# Designing a minibinder against a DUF370 domain-containing protein

The site on this DUF370 domain-containing protein poses a mixed chemical problem. A strand offers backbone groups that need hydrogen-bond partners, nonpolar side chains lie along it and on a neighbouring helix, and charges of both signs sit close by. A binder has to cover the nonpolar surface without stranding the polar groups.

Target sequence: MMYVHAGNSRIIRTKSIIGIFDMDTATMAPATREFLKRAEKDGRLVNIREELPKSFIVTEDPGKKVYVSQLSVGALIGRSREGE

Starting binder, 94 residues: SEEEEEIDEEDLRAAREVASYFSAYSGFSYEDVAAMVKTHLKRRRNRRRFRKLARYYRRLRRRSGGSEEPPSLGGKVVVFSDDEVTLYSYDELQ

Co-folded model of the target and the binder:
């Protein structure tokens, strides 16, 4: 597969993705919140949809964008773990 | 008892190595990335995965011939979910 569907008709090249993070668990750490704050300050944060963020995707795309998605990590990789 | 294993120096070294490569590819500071990666060291499974990732990144860099810039991650994606860190190939993202 060459693309991951990240919600709201946004697709991201799989070759560009270096990491996918669960929003709730990752942001329990202050360092992760600072990471995202710096991404936003640098103009690298792309909110795909503003409702209930569930994940963020770190990429090597031009501009080294960090995408915030309403889809869970499981949904992004084709596996759902939300029912648990 | 299985979840109570101590984090040893090799685990810490692998985690730091993974953070270094991730930082270089993402453009974020090593300090920020290292702090994020460190939150995942509590689980033995994650520590083993960091060792695998570190070996993979070392191999990838060696194949690039010592280029000053790190190569792309070579078709792998690191997934950080809950207490779990997983390495997926692009084919496995479906």
């Amino acid at each position: 597969m060459m693309y991951v569907h990240a919600g709201n008709s946004r697709i991201i090249r799989t070759k560009s993705i270096i990491g996918i993070f669960d929003m709730d668990t990752a942001t329990m750490a202050p360092a992760t919140r600072e990471f995202l704050k710096r991404a936003e300050k640098d103009g690298r944060l792309v909110n795909i949809r503003e409702e209930l963020p569930k994940s963020f995707i770190v990429t090597e795309d031009p501009g080294k964008k960090v995408y915030v998605s309403q889809l869970s990590v499981g949904a992004l990789i084709g596996r759902s773990r939300e029912g648990e | 008892s299985e979840e109570e294993e101590e984090i040893d120096e090799e685990d810490l070294r692998a985690a730091r190595e993974v953070a270094s490569y991730f930082s270089a590819y993402s453009g974020f500071s090593y300090e920020d990335v290292a702090a994020m990666v460190k939150t995942h060291l509590k689980r033995r499974r994650n520590r083993r995965r960091f060792r695998k990732l570190a070996r993979y990144y070392r191999r990838l860099r060696r194949r690039s011939g010592g280029s000053e810039e790190p190569p792309s991650l070579g078709g792998k994606v690191v997934v950080f979910s809950d207490d779990e860190v997983t390495l997926y190939s692009y084919d496995e993202l479906q």

All structures and binding effects described here are computed predictions, not measurements.

In the starting model, the binder's first strand pairs with the target's through backbone hydrogen bonds from V78 and F80 to target I20 and D22. Binder F22 and Y25, on the first helix, lie against target I18. Binder F28, in the following loop, and M36, on the second helix, both reach target F35, while binder D32 forms a salt bridge with target R38. Substitutions are always in the binder, and each variant is built on the best design so far.

## 1. Position 28

Changing F to V at position 28 scores below the starting design. The loop phenylalanine rests against target F35, A39, R44 and V66, and with valine the model cannot place the binder confidently. Valine is probably too short to span that surface.

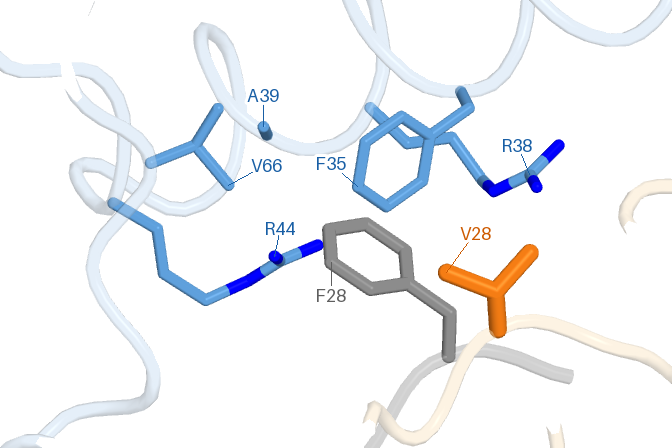
F to V at position 28 near target F35, R38, A39, R44 and V66, with the old side chain gray, the new one orange and the target's residues blue. In every panel, a dashed line is a polar contact in that particular model; the text counts only contacts that most of the models share.

## 2. Position 22

With F to P at position 22, predicted affinity is lower. The phenylalanine covers target I18, G19, F21 and V58, whereas the variant has no reliable docking. Proline removes the ring and lacks the amide hydrogen a helix needs, so it may disturb the first helix as well as the contact.

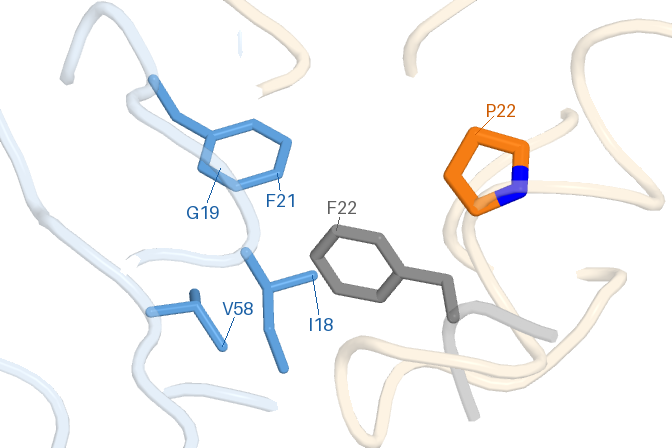
F to P at position 22, with target I18, G19, F21 and V58.

## 3. Position 80

Substituting F to R at position 80 is predicted to diminish binding. Binder F80 pairs its backbone with target I20 and D22 and lays its ring on target F21. No convincing complex emerges with arginine, plausibly because a charge is costly against that aromatic surface.

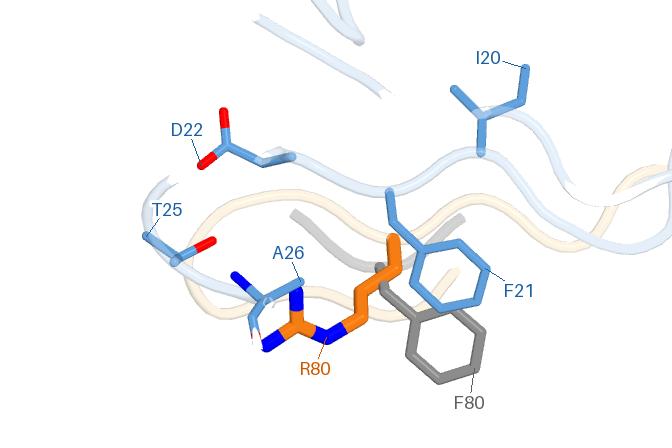
F to R at position 80, with target I20, F21, D22, T25 and A26.

## 4. Positions 25 and 40

Together, Y to K at position 25 and H to F at position 40 score above the starting design. Lysine keeps the tyrosine's packing on target I18 and E60 and the backbone hydrogen bond to target K64, and adds a salt bridge to E60. Its hydrocarbon stem and charged tip suit this boundary. Neither residue at position 40 touches the target steadily here, so the salt bridge is a tempting explanation, though the effects cannot be separated. This becomes the best design so far.

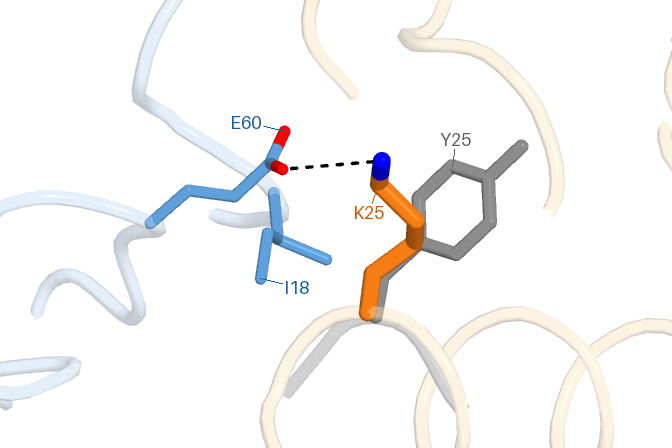
Y to K at position 25, with target I18 and E60.

## 5. Positions 27, 82 and 94

This variant combines G to Y at position 27, D to N at position 82 and Q to N at position 94, and it is less likely to bind, by the model. Binder Y27 meets target K64, N82 still only grazes target T25, and terminal N94 gains hydrogen bonds to the backbone of target H5, A75 and L76. Binder M36 slips off target F35, however, and Y90 off target M2. These losses may outweigh the new bonds.

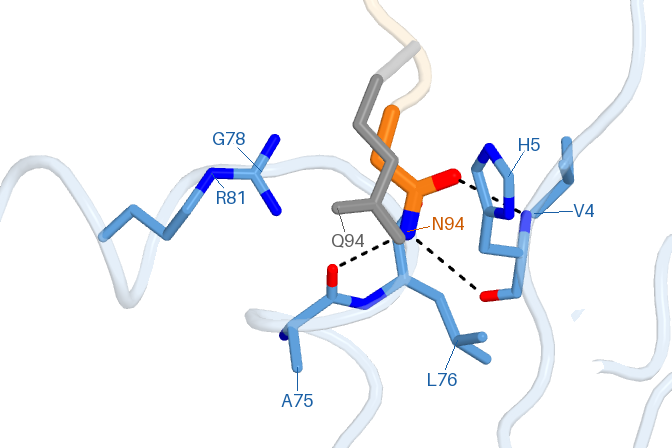
Q to N at position 94, with target V4, H5, A75, L76 and G78.

## 6. Positions 28 and 73

Predicted affinity is far lower with F to P at position 28 and L to R at position 73. The model finds no dependable arrangement. Binder L73 only brushes target I18, so suspicion falls on losing the F28 ring again, though the arginine may contribute.

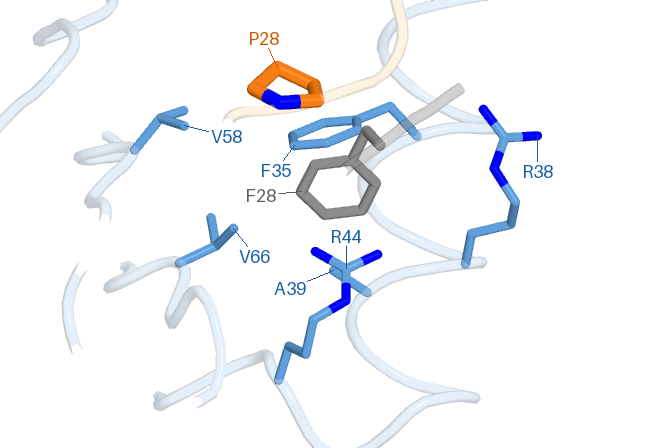
F to P at position 28, with target F35, R38, A39, R44, V58 and V66.

## 7. Position 36

Changing M to L at position 36 is predicted to boost binding. Both side chains sit against target F21, T32, F35 and F56. Leucine is branched and less flexible, and may fill this largely aromatic pocket at a smaller entropic cost. Binder V79 and S81 also settle against target I20 and D22, respectively, while Y90 leaves target M2. The leucine is carried forward.

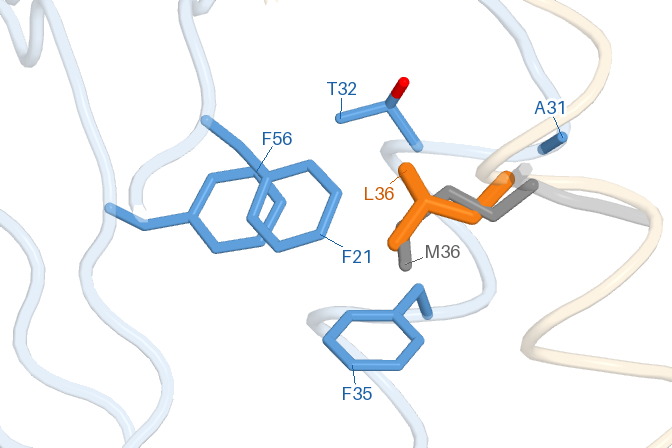
M to L at position 36, with target F21, A31, T32, F35 and F56.

## 8. Positions 36 and 77

The pair L to R at position 36 and V to A at position 77 scores far below the best design so far. The binder's placement becomes uncertain. Arginine would bring a charge into the aromatic pocket, and alanine would shorten the strand side chain that covers target I17 and I20. Either could be responsible.

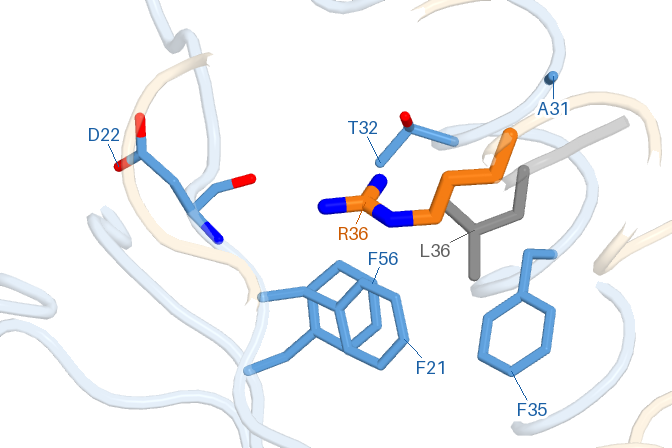
L to R at position 36, laid onto the earlier design's pose, with target F21, T32, F35 and F56.

## 9. Positions 26, 39 and 90

With S to D at position 26, T to V at position 39 and Y to S at position 90, the design is much less likely to bind, by the model. Beforehand, binder S26 makes a backbone hydrogen bond to target R44, T39 touches target A29, and Y90 lies on target T14 and K15. The variant has no trustworthy pose, leaving open whether the new charge, the lost hydroxyl or the lost ring matters most.

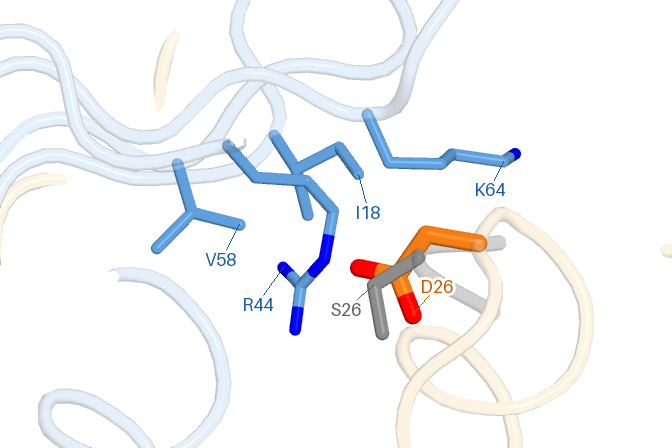
S to D at position 26, with target I18, R44, V58 and K64.

## 10. Positions 40, 80 and 94

Combining F to W at position 40, F to W at position 80 and Q to K at position 94 lowers predicted affinity. In the best design so far, binder F40 reaches target F21, but W40 does not. Binder W80 keeps the strand pairing and its own contact with target F21, while K94 makes no steady contact. Binder L36 loses target F56, suggesting that the larger rings unsettle nearby packing.

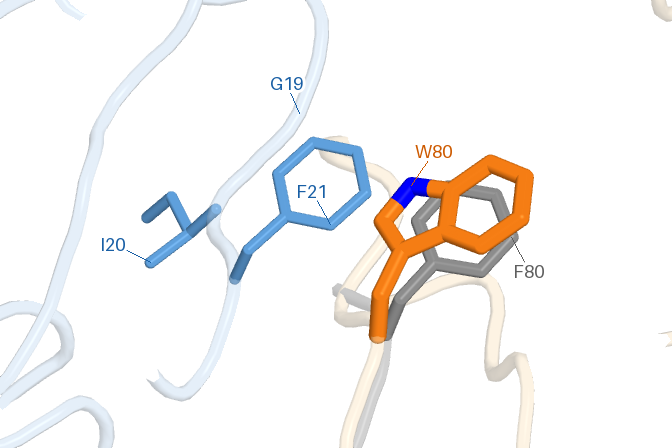
F to W at position 80, with target G19, I20 and F21.

## 11. Positions 28 and 80

Making F to T at position 28 along with F to K at position 80 is predicted to diminish binding sharply. No confident complex remains. One ring leaves the target's F35 patch and the other leaves target F21. Their polar replacements probably cover neither well, consistent with the single substitutions in variants 1 and 3.

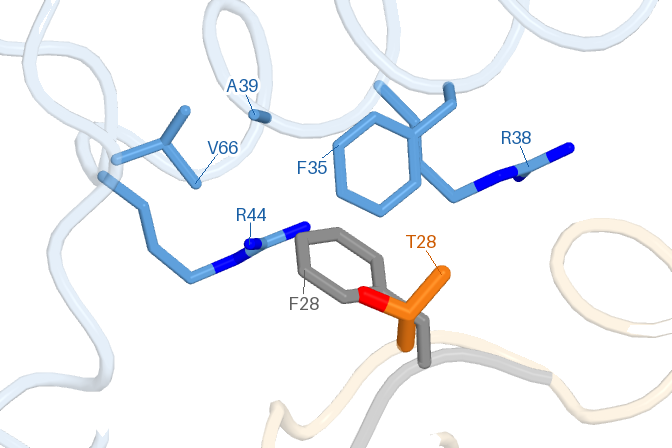
F to T at position 28, with target F35, R38, A39, R44 and V66.

## 12. Positions 25, 26 and 84

Here K to L at position 25, S to I at position 26 and E to S at position 84 together score far below the best design so far. Binder L25 and I26 both contact target I18, and I26 also reaches target V58. The salt bridges from binder K25 to target E60 and binder E84 to target R79 disappear, as do backbone hydrogen bonds to target K64 and R44. Extra nonpolar contact seems a poor exchange for these polar links.

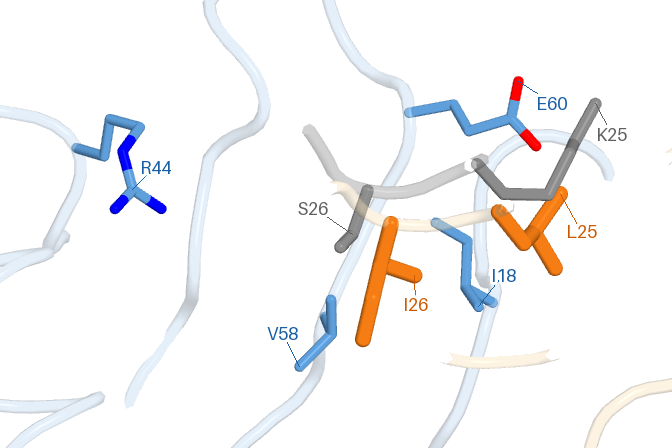
S to I at position 26 and K to L at position 25, with target I18, R44, V58 and E60.

## 13. Position 80

On its own, F to W at position 80 gives a lower predicted affinity. Tryptophan preserves the backbone pairing and the contact with target F21, but binder L36 loses target F56, F40 loses target F21, and F22 shifts from target G19 toward F35. This echoes variant 10 and suggests that the larger ring is enough to displace its neighbours.

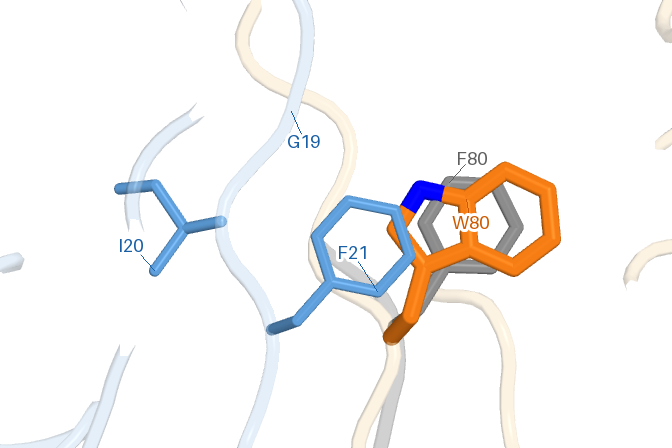
F to W at position 80, with target G19, I20 and F21.

## 14. Position 26

After S to R at position 26, the binder is far less likely to bind, by the model. Serine's backbone hydrogen bonds to target R44, but the arginine variant cannot be docked with confidence. Repulsion from target R44 and K64 is possible. Since the variants with aspartate and isoleucine here also fare badly, albeit with other substitutions, limited room is the more general inference.

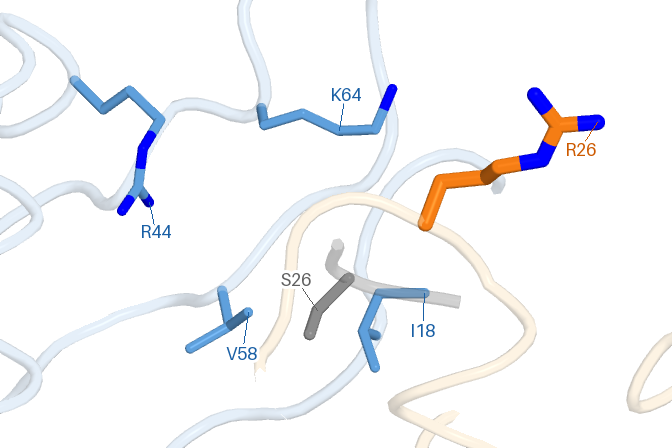
S to R at position 26, with target I18, R44, V58 and K64.

## 15. Positions 27, 80 and 90

Predicted affinity is much lower with G to D at position 27, F to Q at position 80 and Y to F at position 90. Binder D27 gains a salt bridge to target R44 but sits near the like-charged target D42. Binder Q80 keeps the strand pairing and adds hydrogen bonds to target D22 and T25, while F90 trades target K15 for a more nonpolar patch. Binder S26 loses its bond to target R44, and F28 loses target R38 and A39. A displaced loop may be the cost, though no substitution is isolated.

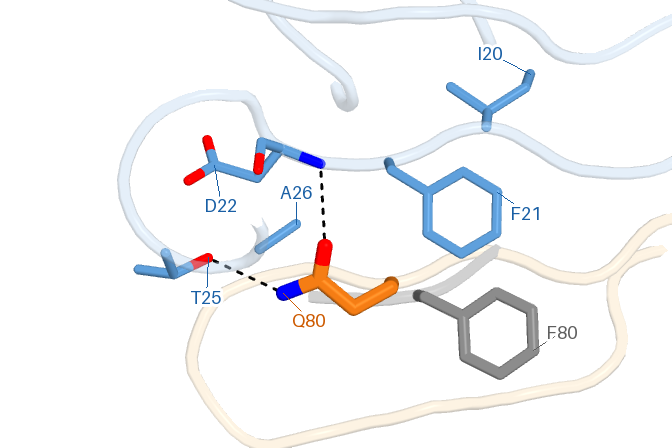
F to Q at position 80, with target I20, F21, D22, T25 and A26.

## 16. Positions 39 and 78

Pairing T to F at position 39 with V to I at position 78 scores below the best design so far. Binder F39 extends beyond target A29 to T25 and M28, and I78 keeps the backbone bond to target I20. Meanwhile binder F28 loses target R38, V79 loses target I20, and S81 loses target D22. Added bulk may be shifting the binder off established contacts.

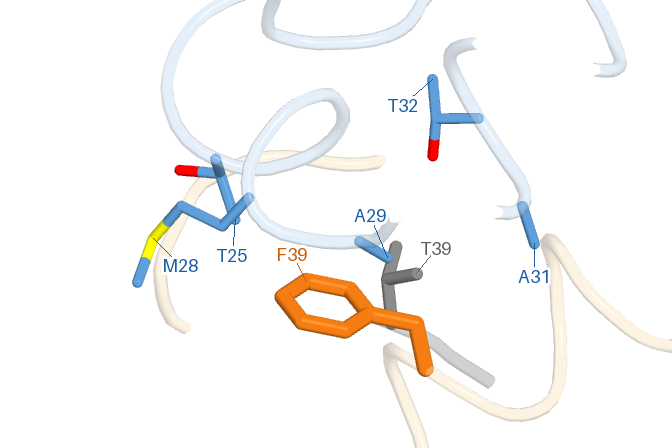
T to F at position 39, with target T25, M28, A29, A31 and T32.

## 17. Positions 22, 57 and 78

The combination of F to I at position 22, Y to L at position 57 and V to M at position 78 is predicted to boost binding. Binder I22 retains target I18 but gives up G19 and F21, and position 57, on the third helix, has no steady target contact either way. Binder M78 makes backbone hydrogen bonds to target I18 as well as I20. Longer strand pairing may help, but the bond to I18 also appears in variants 12 and 15, so contacts alone do not explain the gain. All three substitutions are carried forward.

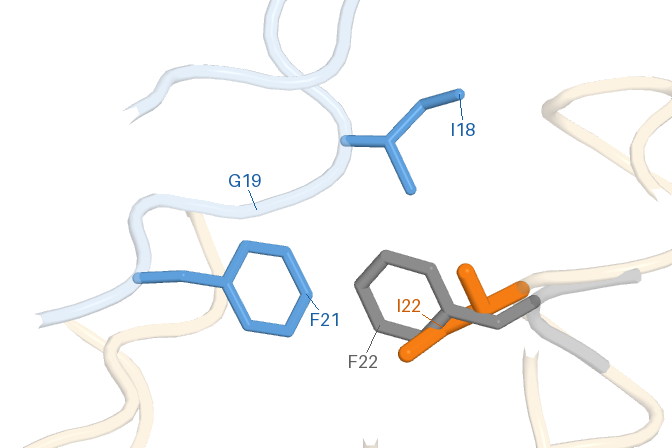
F to I at position 22, with target I18, G19 and F21.

## 18. Positions 39 and 81

With T to S at position 39 and S to D at position 81, predicted affinity is essentially unchanged. Binder S39 only skims target A29, which threonine rests against. Binder D81 gains contact with target V73 but brings its charge close to target D22. These effects may be small or may cancel, and neither substitution is kept.

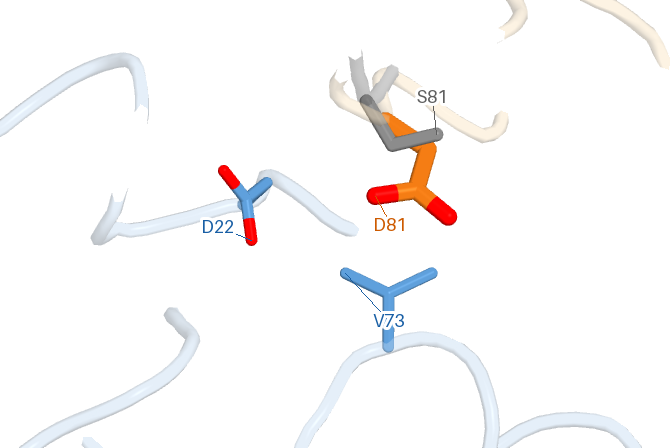
S to D at position 81, with target D22 and V73.

## What this target wants from a binder

The best design overall is variant 17, which scores far above the start and has a confidently modelled interface. It carries I22, K25, L36, F40, L57 and M78.

Final sequence: SEEEEEIDEEDLRAAREVASYISAKSGFSYEDVAALVKTFLKRRRNRRRFRKLARYLRRLRRRSGGSEEPPSLGGKVMVFSDDEVTLYSYDELQ

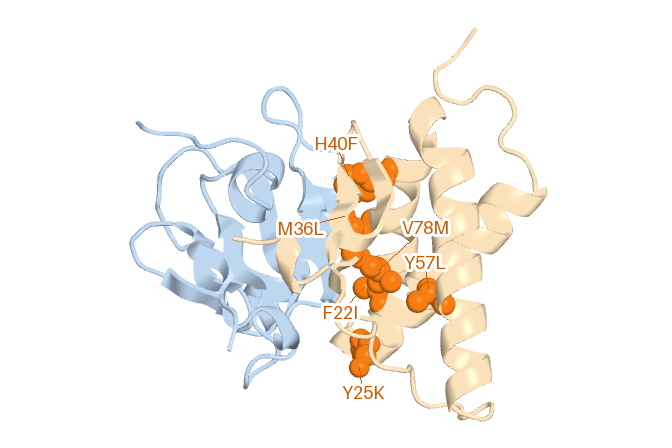
The final complex, with the target pale blue, the binder pale orange and side chains that differ from the start as orange spheres.

The predictions favor a paired strand flanked by closely fitted nonpolar side chains. Binder positions 78 and 80 supply backbone bonds to target I18, I20 and D22, while V77 covers target I17 and I20. Phenylalanine is preferred at position 80, against target F21, and at position 28, across the target's F35 patch. Leucine outdoes methionine in the aromatic pocket at position 36. Position 22 accepts isoleucine against target I18, at least with its accompanying substitutions, so a ring is not essential there.

Around this core, the predictions favor a small serine at position 26 and complementary charges: binder K25, D32 and E84 opposite target E60, R38 and R79, respectively, although none of these pairs is tested alone. They argue against proline at position 22, small replacements for binder F28, arginine at position 26, and either positive charge or a larger ring at position 80. New peripheral contacts bring no predicted gain in the variants where the central packing loosens.